# Antibody Fv substitutions against a *Nocardia terpenica* carrier domain-containing protein

The target was a carrier domain-containing protein from *Nocardia terpenica*: MFDIVADKTGYPTDMLEPGMEMEADLGVDSIKRVEIMSAMRDRYPAVGEVPMEEIGEIRTLGEITDFLARYGGGAGTAGVDAAPKA

The starting Fv, numbered sequentially along each chain, was: VH: QVQLVQSGAEVKKPGSSVKVSCKASGGSLNDYLVSWVRQAPGQGLEWMGGILPSLGIINYAQKFQGRVTITADESTSTAYMELSSLRSEDTAVYYCARRRSSTRFRREEEDEDYDIWGQGTTVTVSS VL: QSALTQPASVSASPGQSITISCTGTSSDIGGNKDVSWYQQHPGKAPKLLIFDASRRPSGVSHRFSGSKSGNTASLTISGLQAEDEADYYCASLTRNLREVFGTGTKVTVL

Modelled complex:
Amino acid sequence: MFDIVADKTGYPTDMLEPGMEMEADLGVDSIKRVEIMSAMRDRYPAVGEVPMEEIGEIRTLGEITDFLARYGGGAGTAGVDAAPKA
Amino acid sequence: QVQLVQSGAEVKKPGSSVKVSCKASGGSLNDYLVSWVRQAPGQGLEWMGGILPSLGIINYAQKFQGRVTITADESTSTAYMELSSLRSEDTAVYYCARRRSSTRFRREEEDEDYDIWGQGTTVTVSS
Amino acid sequence: QSALTQPASVSASPGQSITISCTGTSSDIGGNKDVSWYQQHPGKAPKLLIFDASRRPSGVSHRFSGSKSGNTASLTISGLQAEDEADYYCASLTRNLREVFGTGTKVTVL
Repeated sequence: MFDIVADKTGYPTDMLEPGMEMEADLGVDSIKRVEIMSAMRDRYPAVGEVPMEEIGEIRTLGEITDFLARYGGGAGTAGVDAAPKA
Repeated sequence: QVQLVQSGAEVKKPGSSVKVSCKASGGSLNDYLVSWVRQAPGQGLEWMGGILPSLGIINYAQKFQGRVTITADESTSTAYMELSSLRSEDTAVYYCARRRSSTRFRREEEDEDYDIWGQGTTVTVSS
Repeated sequence: QSALTQPASVSASPGQSITISCTGTSSDIGGNKDVSWYQQHPGKAPKLLIFDASRRPSGVSHRFSGSKSGNTASLTISGLQAEDEADYYCASLTRNLREVFGTGTKVTVL
């Protein structure tokens, strides 16, 4: 996952930490944010089913990781703990 | 050096349509946000919409929703803006602009302009 | 979609500093860092002075600086010079890639 952020931003992977904010700490602008989230949706197809408004609320790298763990790898939790979007 | 070259000035009658082109010379538009911005005589800048072709993103300002169509042709590195049902208040200079993204960490990207504007296209709507 | 509010005009003498305010809402200025400032001389396309609220492109004078606090962005021009006489616009590019411009400020060098 952090490899996508490193690729899109130019940061070395070893400089990226879960608590970093994309905008405040990495200086990611509006266009770059959309590029990163688009690459995440391409790599993790389950993310593509989640509304962009919910994805747009993600601020930190750790929040991306947590989000992917709930939706991208959660076959055992599908439908019960995943909140479907209206 | 990349330049955005827009199509020439147009004189149009009310109720007709205009299609303005914006060609990237010496570069590409596909991976960039291309914005369309107009400026009526003596007035400020007004965003009409934009397109990010590689991601399939197209946005329109609500004021122009239903009258504006923005497209891009990757093979010719050209973006288009078409405005229909023209009125006299649509008389303006129409600009395209190519925007690149940024981040705090620098790589070997310093030689590319962040923001490139076309020369503008004057559209006059008169009866 | 209301334009961002700027003062209509600002005047100062050569060598003085001026600050132009740009006020929006939490959905544009307050909600993101992607705020830009443009300079436009008569008959010319806009020229980018500041992006990401406070960064200067290569080739833009250090006399131009930008900042943002809450729902207000500010452009400061220090050491005012005759060629700074122009129109100035702020703009916000939101997270869903929609843009809103300010109402514009005419700067007059006395």

All structures and binding effects here, however plausible, were computed rather than measured.

## 1. VH L33→P + VL R95→K

VH L33 packed against target I31, while VL R95 lay against target R33 and formed a salt bridge with target E23. The predicted verdict was far worse, with no reliable pose. Proline may have distorted CDR-H1, or lysine may have lacked arginine's reach.

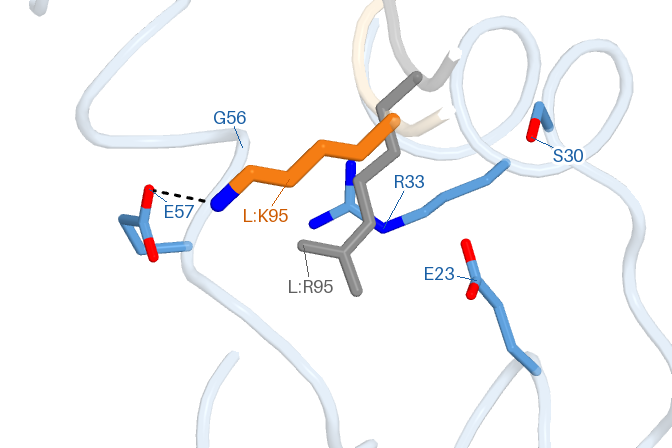
VL R95→K near target E23 and R33, with old side chains gray, new ones orange and target residues blue. Here and below, any dashes link polar atoms that lie close in one sampled model; only those that persist from model to model count as bonds in the text.

## 2. VH L55→K + VH Y114→W

VH L55 rested on target helix residues V34, E35 and S38; VH Y114 hydrogen-bonded to target D29. The pair destabilized the modelled complex, leaving its geometry uncertain. Losing either leucine's packing or tyrosine's hydroxyl could have been responsible.

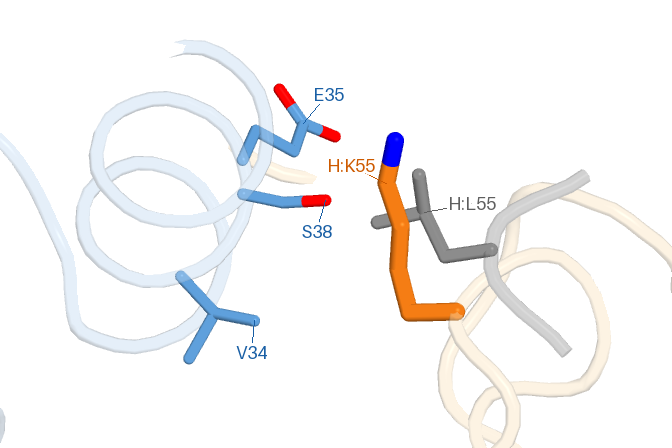
VH L55→K near target V34, E35 and S38.

## 3. VH R100→G + VH S101→V

In CDR-H3, R100 grazed target D29 and I31, while S101 packed on target I31 and K32 and hydrogen-bonded to K32 and E35. Predicted affinity decreased, and no dependable pose emerged. Valine lacks serine's hydroxyl, and glycine may have loosened the loop.

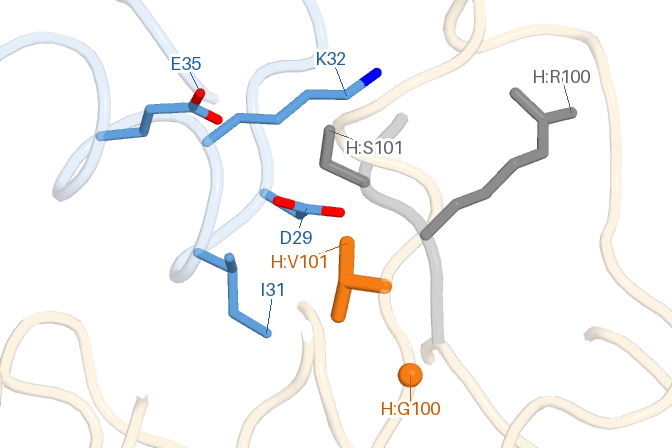
VH R100→G + VH S101→V near target D29, I31, K32 and E35.

## 4. VH S102→P + VL T94→H

VH S102 hydrogen-bonded to target D29 through both backbone and side chain; the VL T94 backbone bonded to target S30. These substitutions hurt predicted binding and left placement unresolved. Proline's missing amide hydrogen was a plausible cause, though histidine may have contributed.

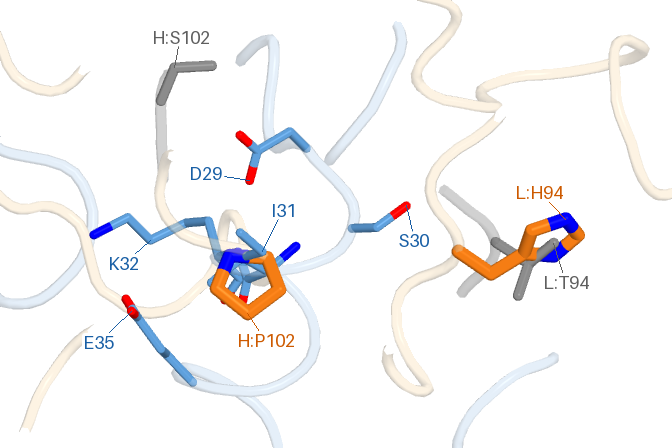
VH S102→P + VL T94→H, overlaid on the parent pose near target D29 and S30.

## 5. VL L93→I + VL L97→G

Both CDR-L3 leucines packed against target S30 and I31. L93 also made a backbone hydrogen bond to S30, and L97 reached target V34. Predicted binding moved downward, without a trustworthy pose. Removing one side chain and rebranching the other probably weakened this hydrophobic patch.

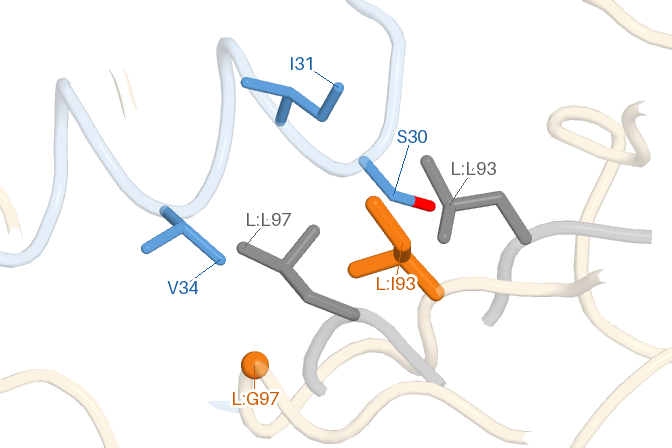
VL L93→I + VL L97→G near target S30, I31 and V34.

## 6. VH S102→R + VL K33→R

VH S102 hydrogen-bonded to target D29, and VL K33 lay against target E23 and G27. For predicted binding, the pair was essentially inconsequential and was not retained. VL R33 only brushed E23. VH R102 lost the side-chain bond but kept the backbone bonds, suggesting that those mattered more.

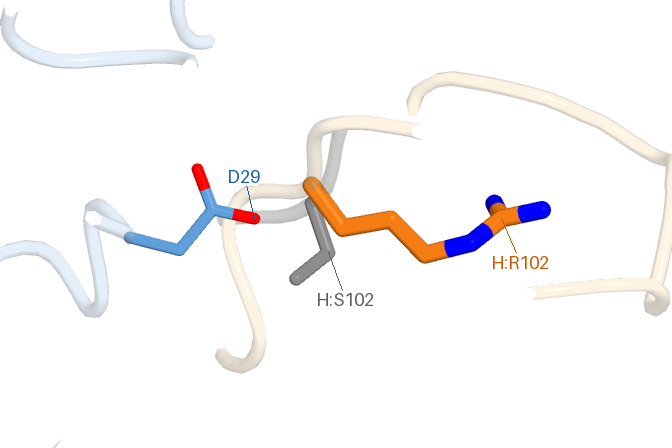
VH S102→R beside target D29.

## 7. VL L93→H + VL L97→N

These leucines covered target S30 and I31, with L97 extending to V34. The prediction was far worse, with no credible pose. Polar side chains probably made poor partners for the target's isoleucine and valine.

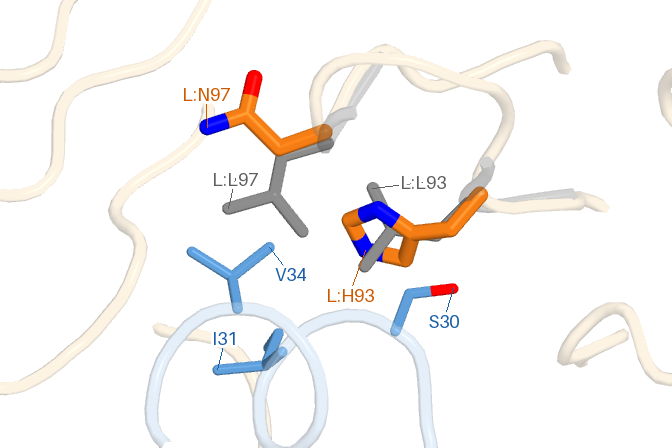
VL L93→H + VL L97→N, overlaid on the parent pose near target S30, I31 and V34.

## 8. VH S101→Y + VL D52→E

VH S101 hydrogen-bonded to target K32 and E35, while VL D52 sat near the like-charged target D29. The modelled complex was destabilized and its arrangement unclear. Tyrosine may have crowded serine's site, and glutamate preserved the potential repulsion.

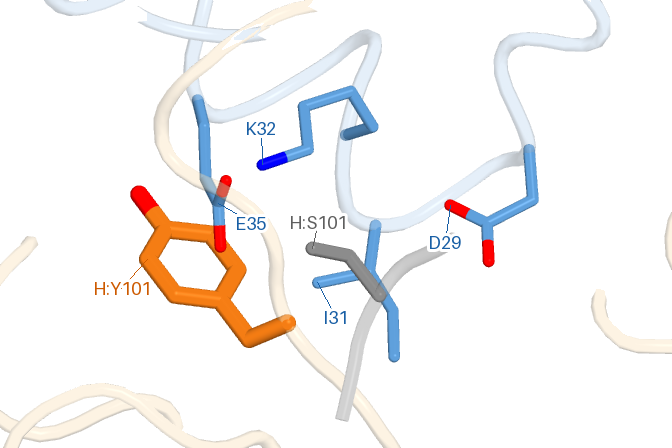
VH S101→Y, overlaid on the parent pose near target I31, K32 and E35.

## 9. VH L52→M + VH S101→W

VH L52 in CDR-H2 skimmed target I31; VH S101 nestled against target I31, K32 and E35. Predicted affinity fell, again without a reliable pose. Valine, tyrosine and tryptophan had now all fared poorly at 101, suggesting a need for a small polar residue, although none was tested alone.

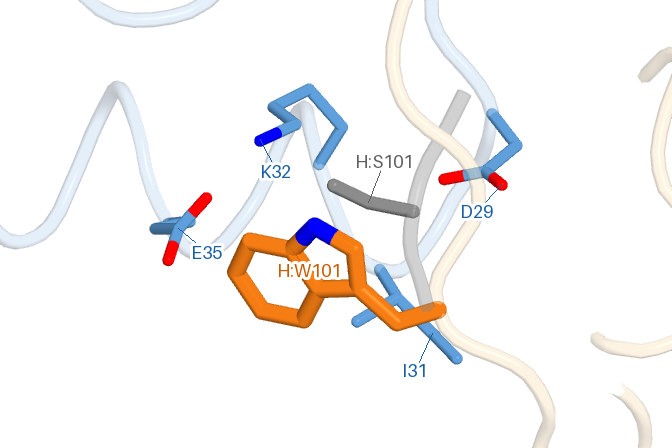
VH S101→W near target I31, K32 and E35.

## 10. VL N32→S + VL N96→T

VL N32 lightly touched target E23 and S30, and VL N96 had no persistent contact. The pair helped predicted binding and became the parent sequence. VL S32 remained peripheral, while VL T96 packed against target M52, plausibly through its methyl group. VL R95 gained hydrogen bonds to the target G56 and I58 backbone, although VH Y114 and VL T94 lost their bonds. Neither substitution could be credited alone.

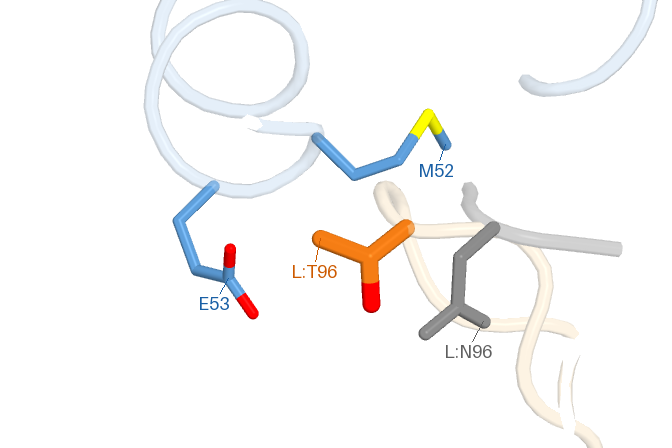
VL N96→T near target M52 and E53.

## 11. VH T103→S

VH T103 packed against target T9 and hydrogen-bonded to the target L26 backbone. Predicted binding moved upward, and this variant became the parent sequence. Serine bonded to the T9 backbone instead and packed against T9 and V28. Shedding a methyl group apparently let the residue settle better between these target segments.

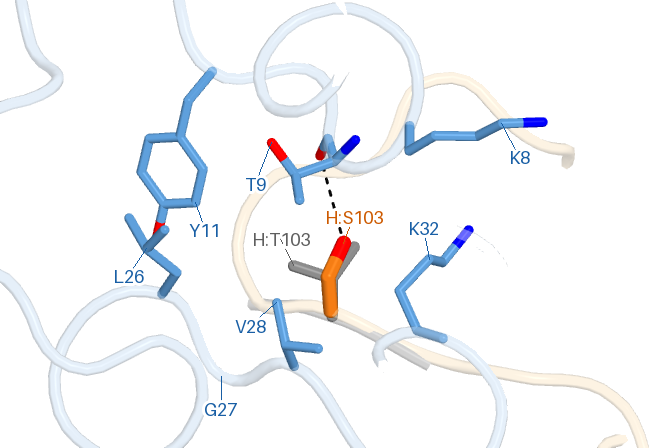
VH T103→S near target T9, L26 and V28.

## 12. VH R99→K

VH R99 packed against target I31. The substitution made little difference to predicted binding and was not kept. Lysine barely reached I31, suggesting that another long, positive side chain sufficed despite looser contact.

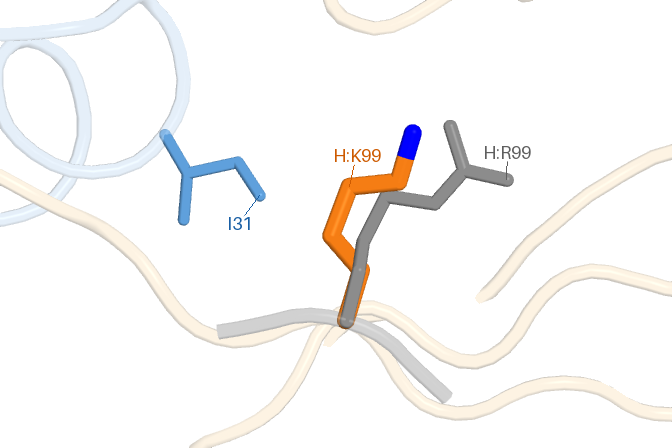
VH R99→K beside target I31.

## 13. VH R107→I + VL S32→A

VH R107 had no lasting target contact, and VL S32 grazed target E23 and S30. The predicted result was worse. Neither new residue engaged the target, while VL R95 gained a salt bridge to target E23 and lost a backbone bond to target R33. These contacts did not clearly explain the decline.

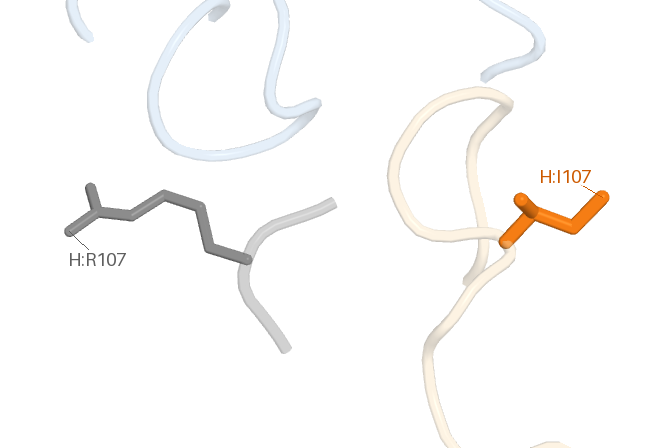
VH R107→I, with the parent overlaid on the new pose and no target residue close enough to draw.

## 14. VH R99→K + VH Y114→M

VH R99 packed against target I31, and VH Y114 now only brushed target D29. The pair destabilized the modelled complex. Lysine again grazed I31, methionine made no steady contact, and VH R104 lost its bond to the target D25 backbone. Because R99→K alone was neutral, Y114→M was the likelier cause, perhaps by altering support for CDR-H3.

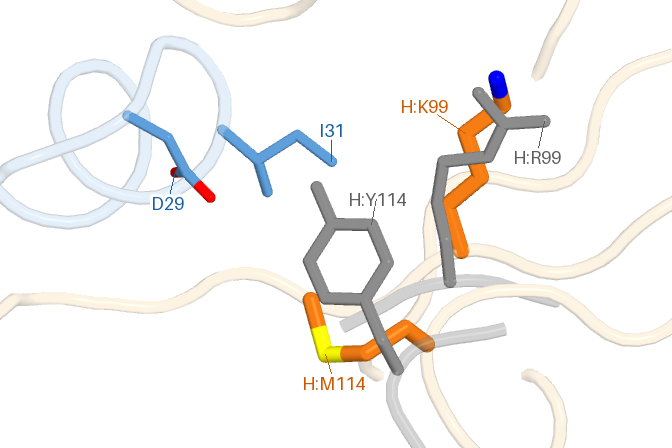
VH R99→K + VH Y114→M near target D29 and I31.

## 15. VH L52→Y + VH S102→W

VH L52 scarcely touched target I31, while VH S102 hydrogen-bonded to target D29. Predicted affinity increased, making this the parent sequence. VH Y52 packed against target I31 and E35 and hydrogen-bonded to E35; VH W102 kept the backbone bonds to D29. VH R104 exchanged bonds to target A24 and D25 for one to G27. Tyrosine's ring and hydroxyl offered a plausible explanation, but its contribution was not isolated.

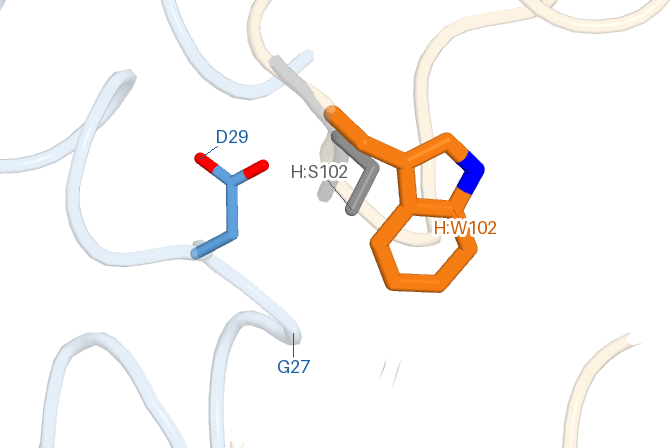
VH S102→W near target G27 and D29.

## 16. VH L33→A + VH Y114→W

VH L33 packed against target I31, and VH Y114 lay just within reach of target D29. For predicted binding, the pair was severely harmful. Alanine still touched I31, presumably covering less of it, and tryptophan made no steady contact. Both positions had featured in earlier declines, so either could have contributed.

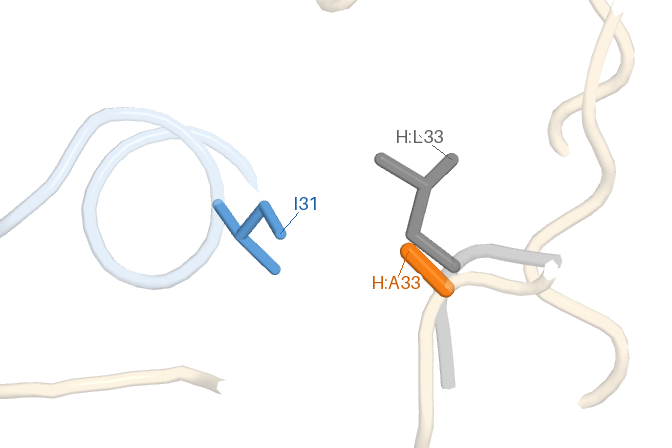
VH L33→A beside target I31.

## 17. VL S32→T

VL S32 in CDR-L1 lightly touched target E23 and S30. The prediction was about the same, so the parent sequence stood. Threonine hydrogen-bonded to S30, and VL L93 gained contacts there, while VL D34 lost packing against target D29. These changes may have offset one another.

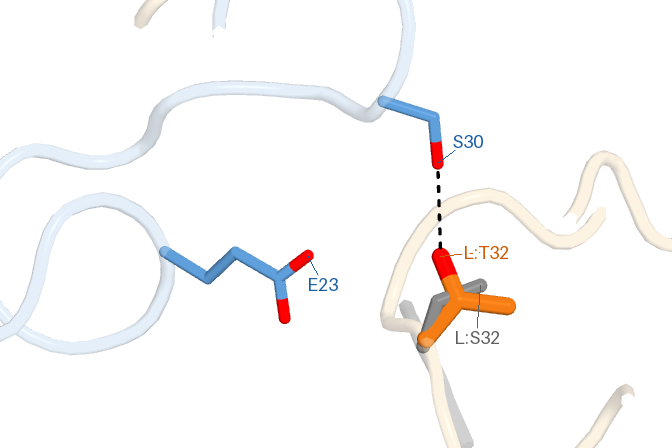
VL S32→T near target E23 and S30.

## The resulting design and what the target favors

Variant 15 was the best overall, with a confidently modelled interface and far better predicted binding than the start. It carried VH L52→Y + VH S102→W + VH T103→S + VL N32→S + VL N96→T.

Its sequence was: VH: QVQLVQSGAEVKKPGSSVKVSCKASGGSLNDYLVSWVRQAPGQGLEWMGGIYPSLGIINYAQKFQGRVTITADESTSTAYMELSSLRSEDTAVYYCARRRSWSRFRREEEDEDYDIWGQGTTVTVSS VL: QSALTQPASVSASPGQSITISCTGTSSDIGGSKDVSWYQQHPGKAPKLLIFDASRRPSGVSHRFSGSKSGNTASLTISGLQAEDEADYYCASLTRTLREVFGTGTKVTVL

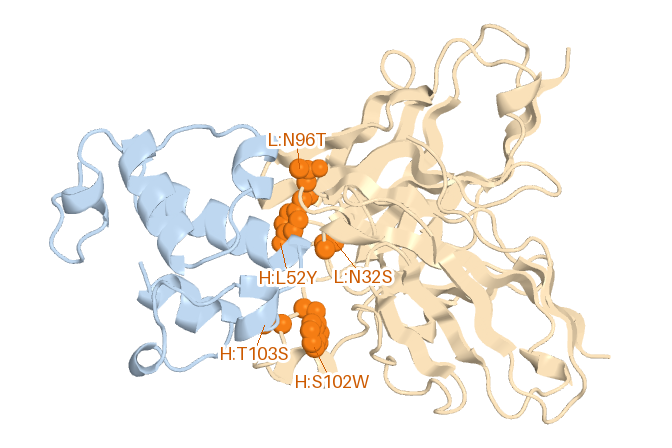
The final complex, with the target pale blue, the binder pale orange and substituted side chains as orange spheres.

The predictions favored hydrophobic cover around target I31, supplied by VH L33, VH Y52, VL L93 and VL L97. VH Y52 also hydrogen-bonded to target E35, beside the packing of VH L55. In CDR-H3, they favored small hydroxyl residues at 101, bonding to target K32 and E35, and at 103, beside target V28. VH 102 accepted serine, arginine or tryptophan, each preserving backbone bonds to target D29, while VH R104 and F105 engaged target G27, L26 and Y11. In CDR-L3, the favored arrangement paired VL R95 with target E23 and set VL T96 against target M52.

The predictions argued against proline at VH 33 or 102, larger residues at VH 101, shrinking the leucines around target I31 or making them polar, and replacing VH Y114. Most of these warnings came from paired substitutions, so individual blame remained uncertain.